# Shaping a minibinder for the ribosome maturation factor RimM

The target, bacterial RimM, had the sequence: MADRSPAAKSEASTEEVPLGHVVGIFGVTGEVRLHLYNRESDLLRVSRLVSLTSPQGERREAKVIARSGAGGRVLCRIDGVTDRDAAAALRDWKIAIHPSQLPPPPPGEYYHRDLIGLAVTTASGQALGRVTEIQDAGEVDVWVVHDGVEERFIPAIAAYVLNVDVPAGQVTVADRCASTS

The starting design, a minibinder of 67 residues, was: SKGMKFLKKLSEKVKILQEFPTEDGTGYLFRYKGKIFLLHINKNDNYRFAKVDDELKEFIKEIEKEL

Here is the predicted structure of the unmutated complex.
């Protein structure tokens, strides 16, 4: 399932998305233990190209794949890391992924980063502004839409959000979203 | 079953930003200390909050004393 939790803040759409860091080794064949910022993420259950950055700023790219271990551990195999000494050298390295490597979200779901800035219009064609913020209110996400003058608050439910076109930069909402009540 | 009474008291203290129908009632969005929260009132006039933090919990308790 795609991760709909807020990602770590991104300063630009091309910046890598932080995923976590290496906390130790596992075994003798080169696996490491990871701390993932999103504990429920399935992102690395398939092999993916990621960046690894040392505490001193050294970078490398590698394919990695993670699995669940005993006690809720996240165990990760890193291409080219095949023994305990090589794995130990990666302690405290940060792991991140380029946005292009993220899977598409399930239908009807969207990464929050992709929704910020979308132009919002009603079905009848009234422009309401752009999405400036998304807040999780528990059972519903609330899109804050600002036209430079007023804020509107749109619960992200099917009755209100009629179409989302991320490549086109546009969202169509129900006409009732234009009112303040 | 004091949903509408709670809503009335709440609306005296915060702005209701939006309302919307739900399967079994009505949701009311409001802002408290910079965060947006959802008050749900069902068809039987029972209320609940979808999500709370410690500050909202105290605010709810104060409103409930006034009911």
């Amino acid at each position: 399932m795609a991760d709909r939790s807020p990602a770590a803040k991104s300063e630009a759409s091309t910046e890598e998305v932080p995923l976590g860091h290496v906390v130790g080794i596992f075994g003798v064949t080169g696996e490491v233990r990871l701390h993932l910022y999103n504990r429920e993420s399935d992102l690395l259950r398939v092999s993916r190209l990621v960046s690894l950055t040392s505490p001193q700023g050294e970078r490398r790219e590698a394919k990695v794949i993670a699995r669940s271990g005993a006690g809720g551990r996240v165990l990760c195999r890193i291409d080219g890391v095949t023994d305990r000494d090589a794995a130990a050298a990666l302690r405290d390295w940060k792991i991140a992924i380029h946005p292009s490597q993220l899977p598409p979200p399930p239908p009807g779901e969207y990464y929050h980063r992709d929704l910020i800035g979308l132009a919002v219009t009603t079905a009848s064609g009234q422009a309401l502004g752009r999405v400036t913020e998304i807040q999780d209110a528990g059972e519903v996400d609330v899109w804050v839409v600002h036209d430079g003058v007023e804020e509107r608050f749109i619960p992200a439910i099917a009755a209100y959000v009629l179409n989302v076109d991320v490549p086109a930069g546009q969202v169509t909402v129900a006409d009732r979203c234009a009112s303040t009540s | 079953s004091k949903g509408m009474k709670f809503l009335k008291k709440l609306s005296e203290k915060v702005k209701i930003l939006q309302e919307f129908p739900t399967e079994d009632g009505t949701g009311y969005l409001f802002r408290y200390k910079g965060k947006i929260f959802l008050l749900h009132i069902n068809k039987n006039d029972n209320y609940r909050f979808a999500k709370v933090d410690d500050e909202l919990k105290e605010f709810i308790k104060e409103i409930e004393k006034e009911l």

The binder lay against strands and adjoining loops of RimM. There the target offered a largely nonpolar patch (Val142, Phe153, Pro155, Ile157 and Tyr160), the polar Gln135 and Glu151, and an acidic stretch from Asp136 to Glu139. In what follows, residues numbered up to 67 belong to the binder and higher numbers to the target.

All structures and outcomes here were computed, so they reflect predictions rather than measured affinities. Each trial was made on the best design so far, called the template.

## Trial 1: K51A

Lys51, in a binder loop, formed a salt bridge with the target's Asp136, hydrogen-bonded to its backbone and lay against Ala137 and Gly138. Relative to the template, K51A gave a poorer predicted binder. Alanine only grazed Ala137 and Gly138, and the loss of the polar links to Asp136 was the likely cause.

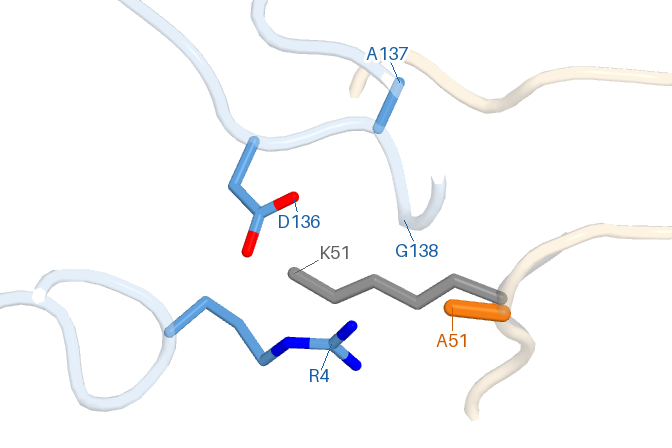
K51A is shown with the old side chain in gray, the new one in orange and target residues, including Asp136, Ala137 and Gly138, in blue. The close-ups each come from a single predicted structure, whose polar contacts are dashed; only those that persist from model to model count as bonds in the text.

## Trial 2: K35R

Lys35, on the binder's third strand, made only glancing contact with the target's Gln135. With K35R, the design was predicted to bind about as well as before, and the template stayed. Arginine was equally peripheral, which probably explained the result. Elsewhere, a hydrogen bond from the Glu19 backbone to Tyr160 disappeared at no evident cost.

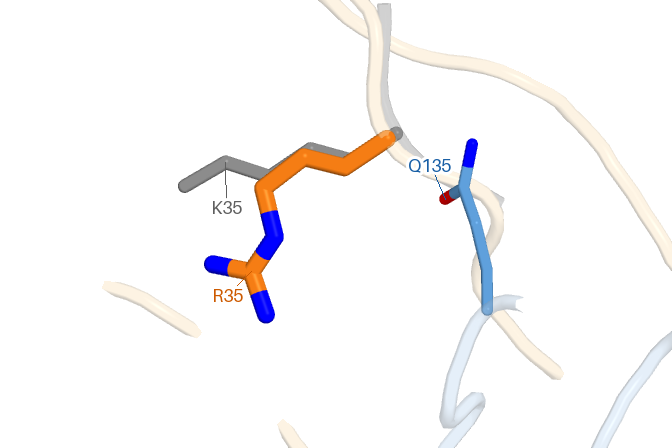
K35R is shown beside the target's Gln135.

## Trial 3: K51F

This change put an aromatic ring in place of the lysine that engaged Asp136, Ala137 and Gly138. For predicted binding, K51F was detrimental. Phenylalanine merely brushed Gly138. Bulk apparently could not replace a flexible side chain ending in a charged hydrogen-bond donor, and Lys51 was retained.

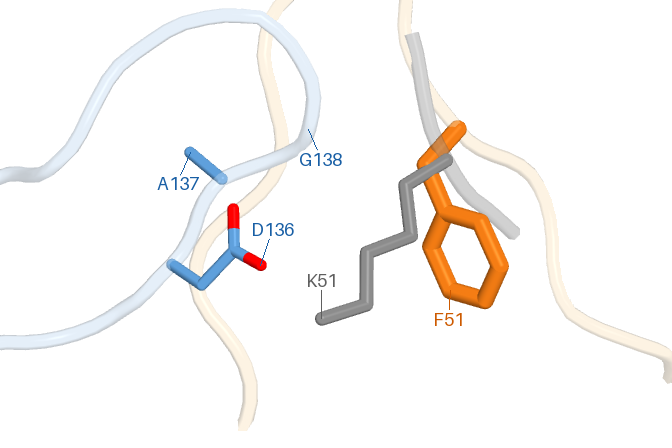
K51F is shown with the target's Asp136, Ala137 and Gly138.

## Trial 4: F20Y/K35L

Phe20, on the first strand, rested against the target's Pro155, Ile157 and Tyr160, while Lys35 scarcely reached Gln135. Together, F20Y/K35L boosted predicted binding, and this design became the template.

Tyr20 kept the old ring's contacts and added Val140, whereas Leu35 remained marginal. Elsewhere, the binder's Gln18 settled against Pro155, and Leu38 against Glu139. Broader packing may have produced the gain, but neither change was tested alone, so neither could be given the credit.

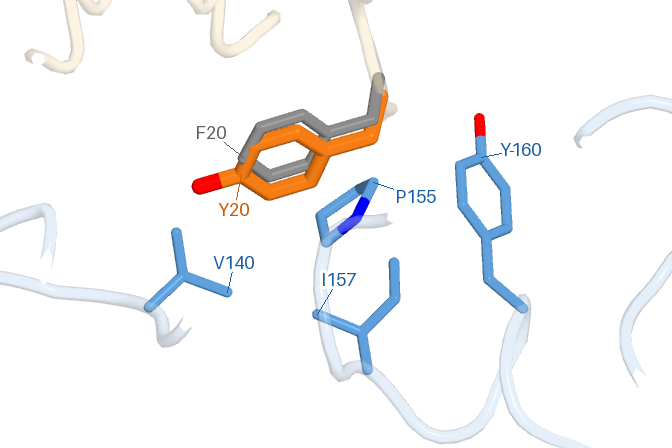
F20Y is shown among the target's Val140, Pro155, Ile157 and Tyr160.

## Trial 5: R31F

Arg31, on the second strand, formed a salt bridge with Glu151 and leaned on Phe153. Compared with the template, R31F made a poorer binder in the model and was dropped. The ring still met Phe153 but could not pair with the glutamate, suggesting that packing alone was insufficient here.

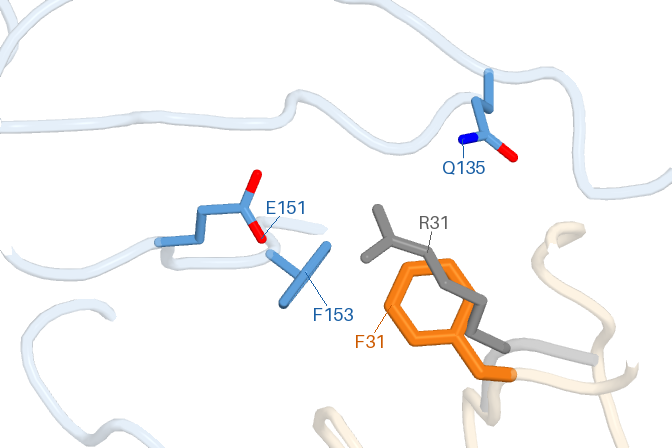
R31F is shown with the target's Gln135, Glu151 and Phe153.

## Trial 6: R48P

Arg48, on the fourth strand, formed a salt bridge with Glu139 in the target's loop. R48P was predicted to make the design bind far worse, and the binder could no longer be placed reliably on RimM. Proline removed the charge and, with its constrained backbone and missing amide hydrogen, may also have distorted the strand.

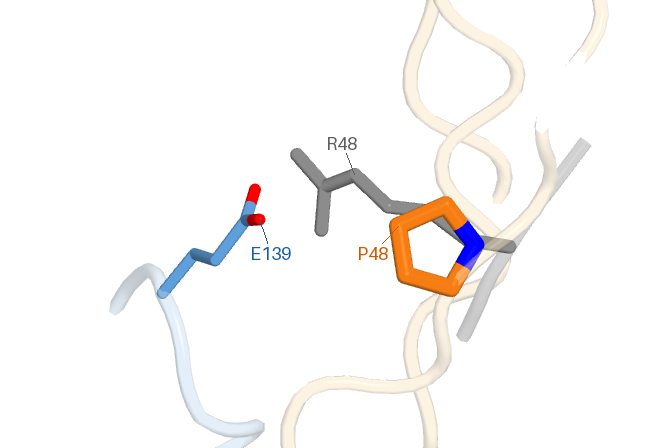
R48P is shown near the target's Glu139.

## Trial 7: F37Y

Phe37, on the third strand, lay just within reach of the target's Ala137. As far as computed binding went, F37Y was neutral and was not carried forward. Tyrosine made the same faint contact, so its hydroxyl seemed to have found no useful partner.

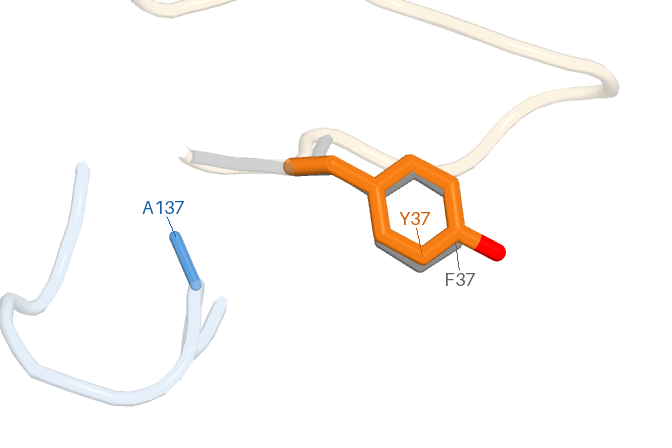
F37Y is shown beside the target's Ala137.

## Trial 8: K51H

In this template, Lys51 hydrogen-bonded to the backbone of Asp136 and lay along Ala137 and Gly138. K51H reduced predicted binding. Histidine kept only the contact with Ala137. Like alanine and phenylalanine, it lost the backbone hydrogen bond, which suggested that the reach and terminal amino group of lysine mattered.

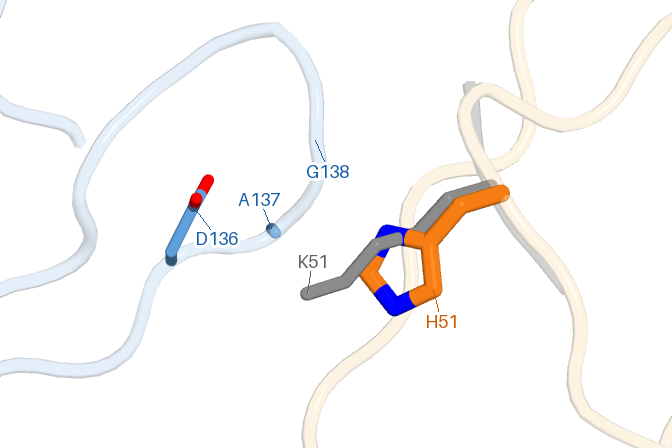
K51H is shown with the target's Asp136, Ala137 and Gly138.

## Trial 9: R48Y

Tyrosine replaced the arginine that paired with Glu139. Relative to the template, R48Y gave an equivalent predicted binder, and Arg48 stayed. Tyr48 hydrogen-bonded to Glu139 and packed against it. A neutral donor with some added contact surface could apparently stand in for the salt bridge.

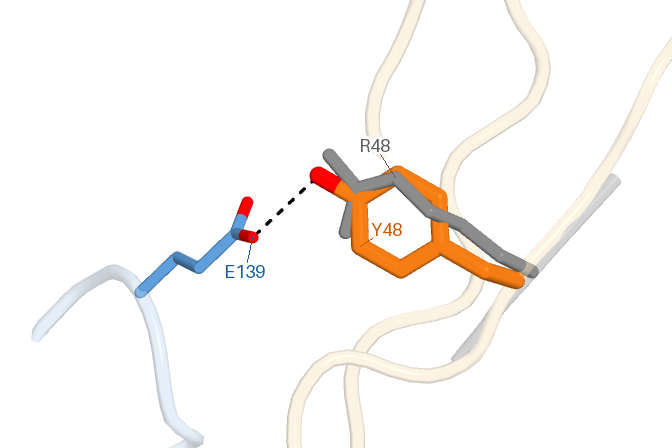
R48Y is shown with the target's Glu139.

## Trial 10: R48L

The same arginine, with its salt bridge to Glu139, was next changed to leucine. R48L made the design bind far worse in the prediction. Leu48 had no consistent contact with the target, and the binder's Leu38 also lost its hold on Glu139. Set beside the tyrosine result, this implied that position 48 needed a long side chain able to donate a hydrogen bond, whether charged or not.

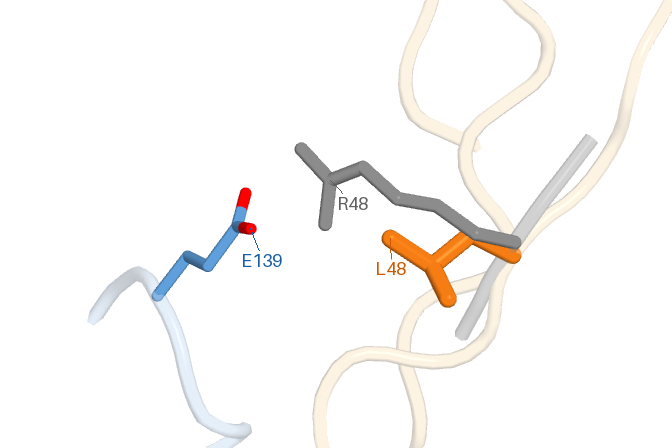
R48L is shown near the target's Glu139.

## Trial 11: Q18R

Gln18, on the first strand, lay against the target's Pro155. For modelled binding, Q18R was beneficial, and it entered the template.

Arg18 kept that contact, touched Ser181 and hydrogen-bonded to the backbones of Phe153, Arg176, Cys177 and Ser179. Its length and guanidinium group probably let it link the carbonyls of a target strand and the C-terminal segment. This seemed to outweigh the loss of the Glu19 backbone bond to Tyr160 and of the contact between Tyr20 and Val140.

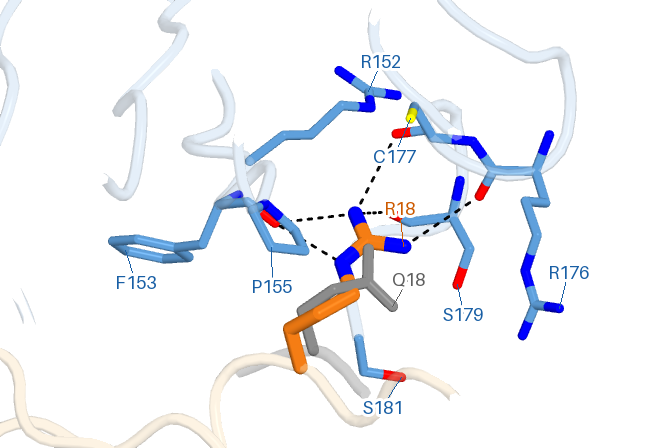
Q18R is shown with target residues including Phe153, Pro155, Arg176, Cys177, Ser179 and Ser181.

## Trial 12: L38F

Leu38, on the third strand, rested against Glu139. The effect of L38F was to reduce predicted binding, so leucine stayed. Phe38 still touched Glu139, but the binder's Leu29 lost contact with Pro155. The larger ring may have shifted the binder's sheet without gaining a new partner.

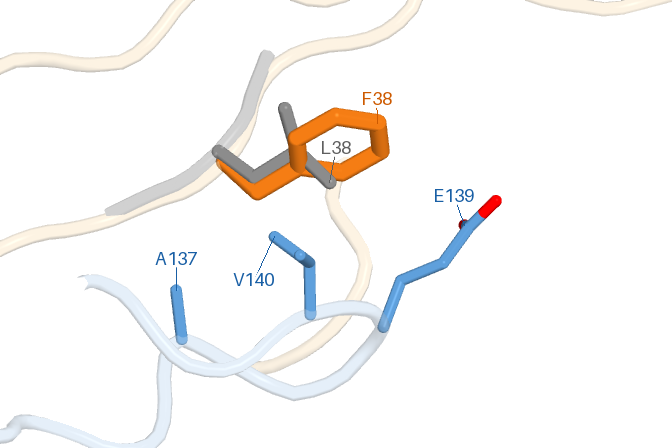
L38F is shown with the target's Ala137, Glu139 and Val140.

## Trial 13: L17M

Leu17, on the first strand, was in contact with the target's Phe153. Relative to the template, L17M made a better predicted binder and was carried forward.

Met17 reached Glu151 as well as Phe153. Elsewhere, Leu29 met Phe153, Arg31 gained a salt bridge with Glu133, and the backbone of Gly34 hydrogen-bonded to Gln135. The longer, unbranched side chain perhaps allowed the surrounding interface to seat more closely.

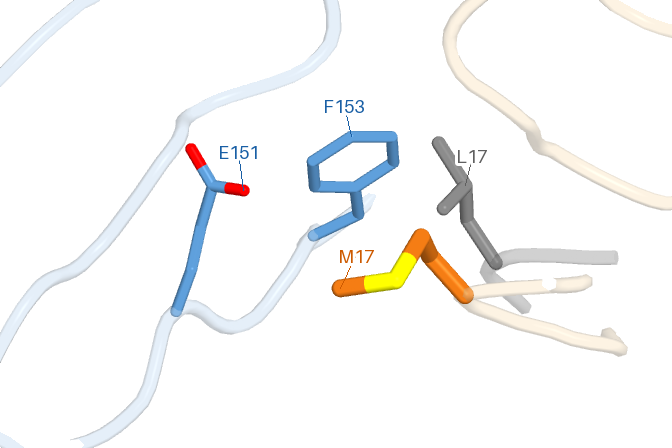
L17M is shown with the target's Glu151 and Phe153.

## Trial 14: I36Y

Ile36, on the third strand, nestled against Gln135, Val142 and Phe153, and its backbone hydrogen-bonded to Gln135. With I36Y, the design was expected to bind far worse. No dependable arrangement of the complex emerged, so there were no new contacts to interpret. Tyrosine was plausibly the wrong size and shape for this space.

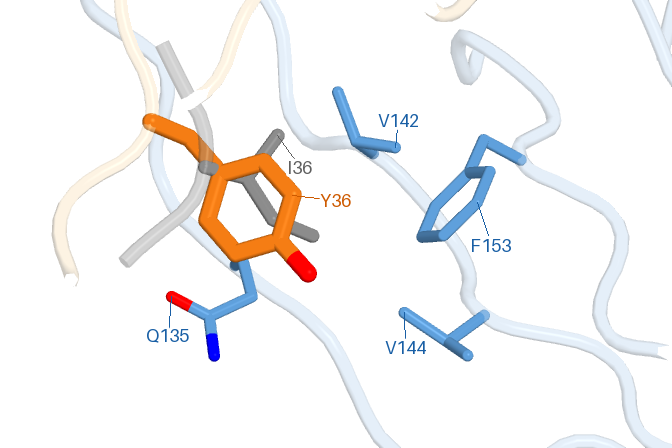
I36Y is shown with the target's Gln135, Val142, Val144 and Phe153.

## Trial 15: R31L

Arg31 by now formed salt bridges with Glu133 and Glu151 while lying on Phe153. For predicted binding, R31L was severely detrimental, and the binder's position on the target became uncertain. As with phenylalanine, a nonpolar side chain probably failed because it left this acidic part of RimM without a complementary charge.

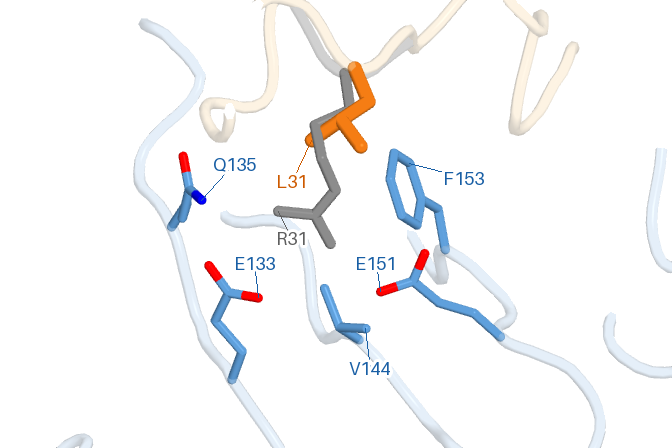
The R31L variant is laid onto the earlier design's pose, with the target's Glu133, Gln135, Val144, Glu151 and Phe153.

## Trial 16: M17K

Met17 lay against the target's Glu151 and Phe153. M17K left predicted binding essentially as it was, and methionine remained. Lysine preserved those contacts and added a hydrogen bond to the Glu151 backbone, without a clear benefit. Its long aliphatic stem probably did the same work as methionine.

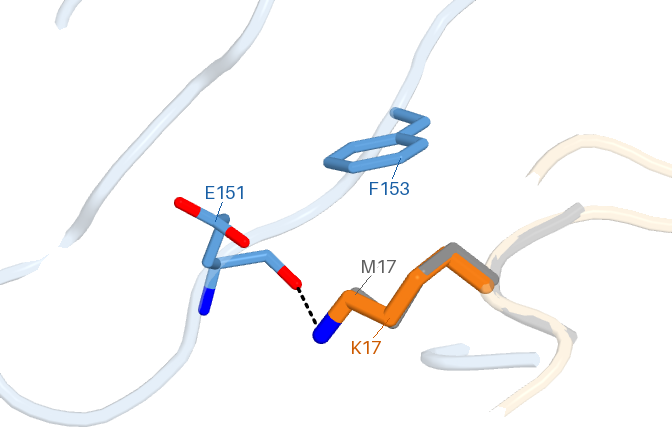
M17K is shown with the target's Glu151 and Phe153.

## Trial 17: F37Y

F37Y was tried again on the newer template, in which Phe37 still only skimmed Ala137. It gave an equivalent predicted binder and was not adopted. The contact stayed slight with tyrosine, suggesting that the intervening changes had not drawn this position into the interface.

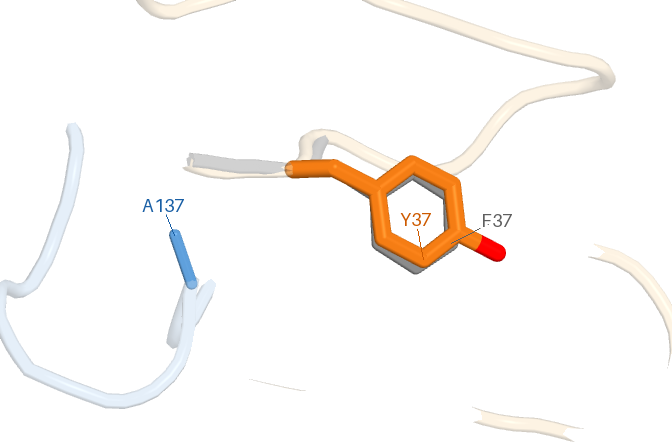
F37Y is shown next to the target's Ala137.

## Trial 18: I36L

Ile36, which touched Gln135, Val142 and Phe153 and made a backbone hydrogen bond to Gln135, was replaced by its isomer. I36L was predicted to make the design bind far worse.

Leu36 kept the same partners, so its own contacts did not explain the drop. Elsewhere, however, Met17 lost Glu151, Leu29 lost Phe153 and Arg31 lost its salt bridge to Glu133. Moving the branch point away from the β-carbon may have altered how the sheet sat on the target. Together with I36Y, this pointed to a strict requirement for shape.

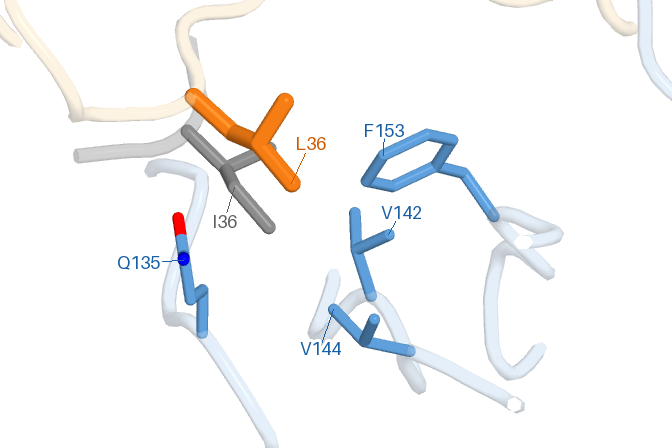
I36L is shown with the target's Gln135, Val142, Val144 and Phe153.

## The resulting design

The best design came from trial 13, carried L17M/Q18R/F20Y/K35L and had the sequence: SKGMKFLKKLSEKVKIMREYPTEDGTGYLFRYKGLIFLLHINKNDNYRFAKVDDELKEFIKEIEKEL

It was predicted to bind far better than the starting design, and its interface was modelled with confidence.

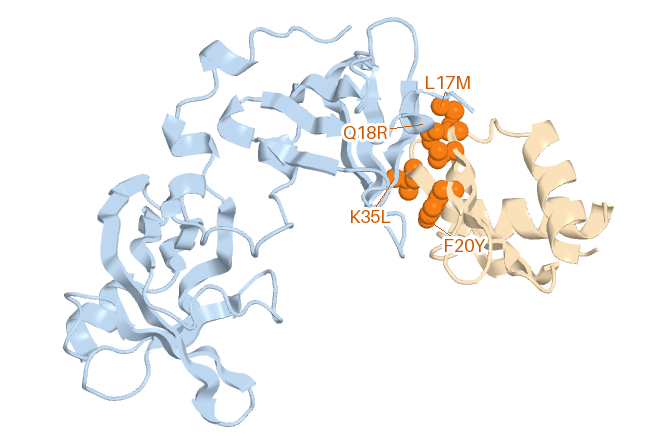
The whole final complex is shown with the target in pale blue, the binder in pale orange and the side chains that differ from the start as orange spheres.

## What RimM wants from a binder

The predictions favored a closely fitted nonpolar center, with the binder's Ile36 and Leu29 against the target's Val142 and Phe153, and backbone hydrogen bonds from Gly34 and Ile36 to Gln135. Beside it they favored a long, unbranched side chain at position 17, either methionine or lysine. An aromatic ring at position 20 covered Pro155, Ile157 and Tyr160, although tyrosine was tested only together with Leu35.

Around that center, the predictions favored long hydrogen-bond donors: Arg18 for the backbone of Phe153 and the target's C-terminal segment, Arg31 for Glu133 and Glu151, arginine or tyrosine at position 48 for Glu139, and Lys51 for the backbone of Asp136.

Conservative changes at the peripheral positions 35 and 37 made little predicted difference. The changes to avoid, by the same predictions, were phenylalanine or leucine at 31, leucine or proline at 48, alanine, phenylalanine or histidine at 51, phenylalanine at 38, and tyrosine or even leucine in place of Ile36.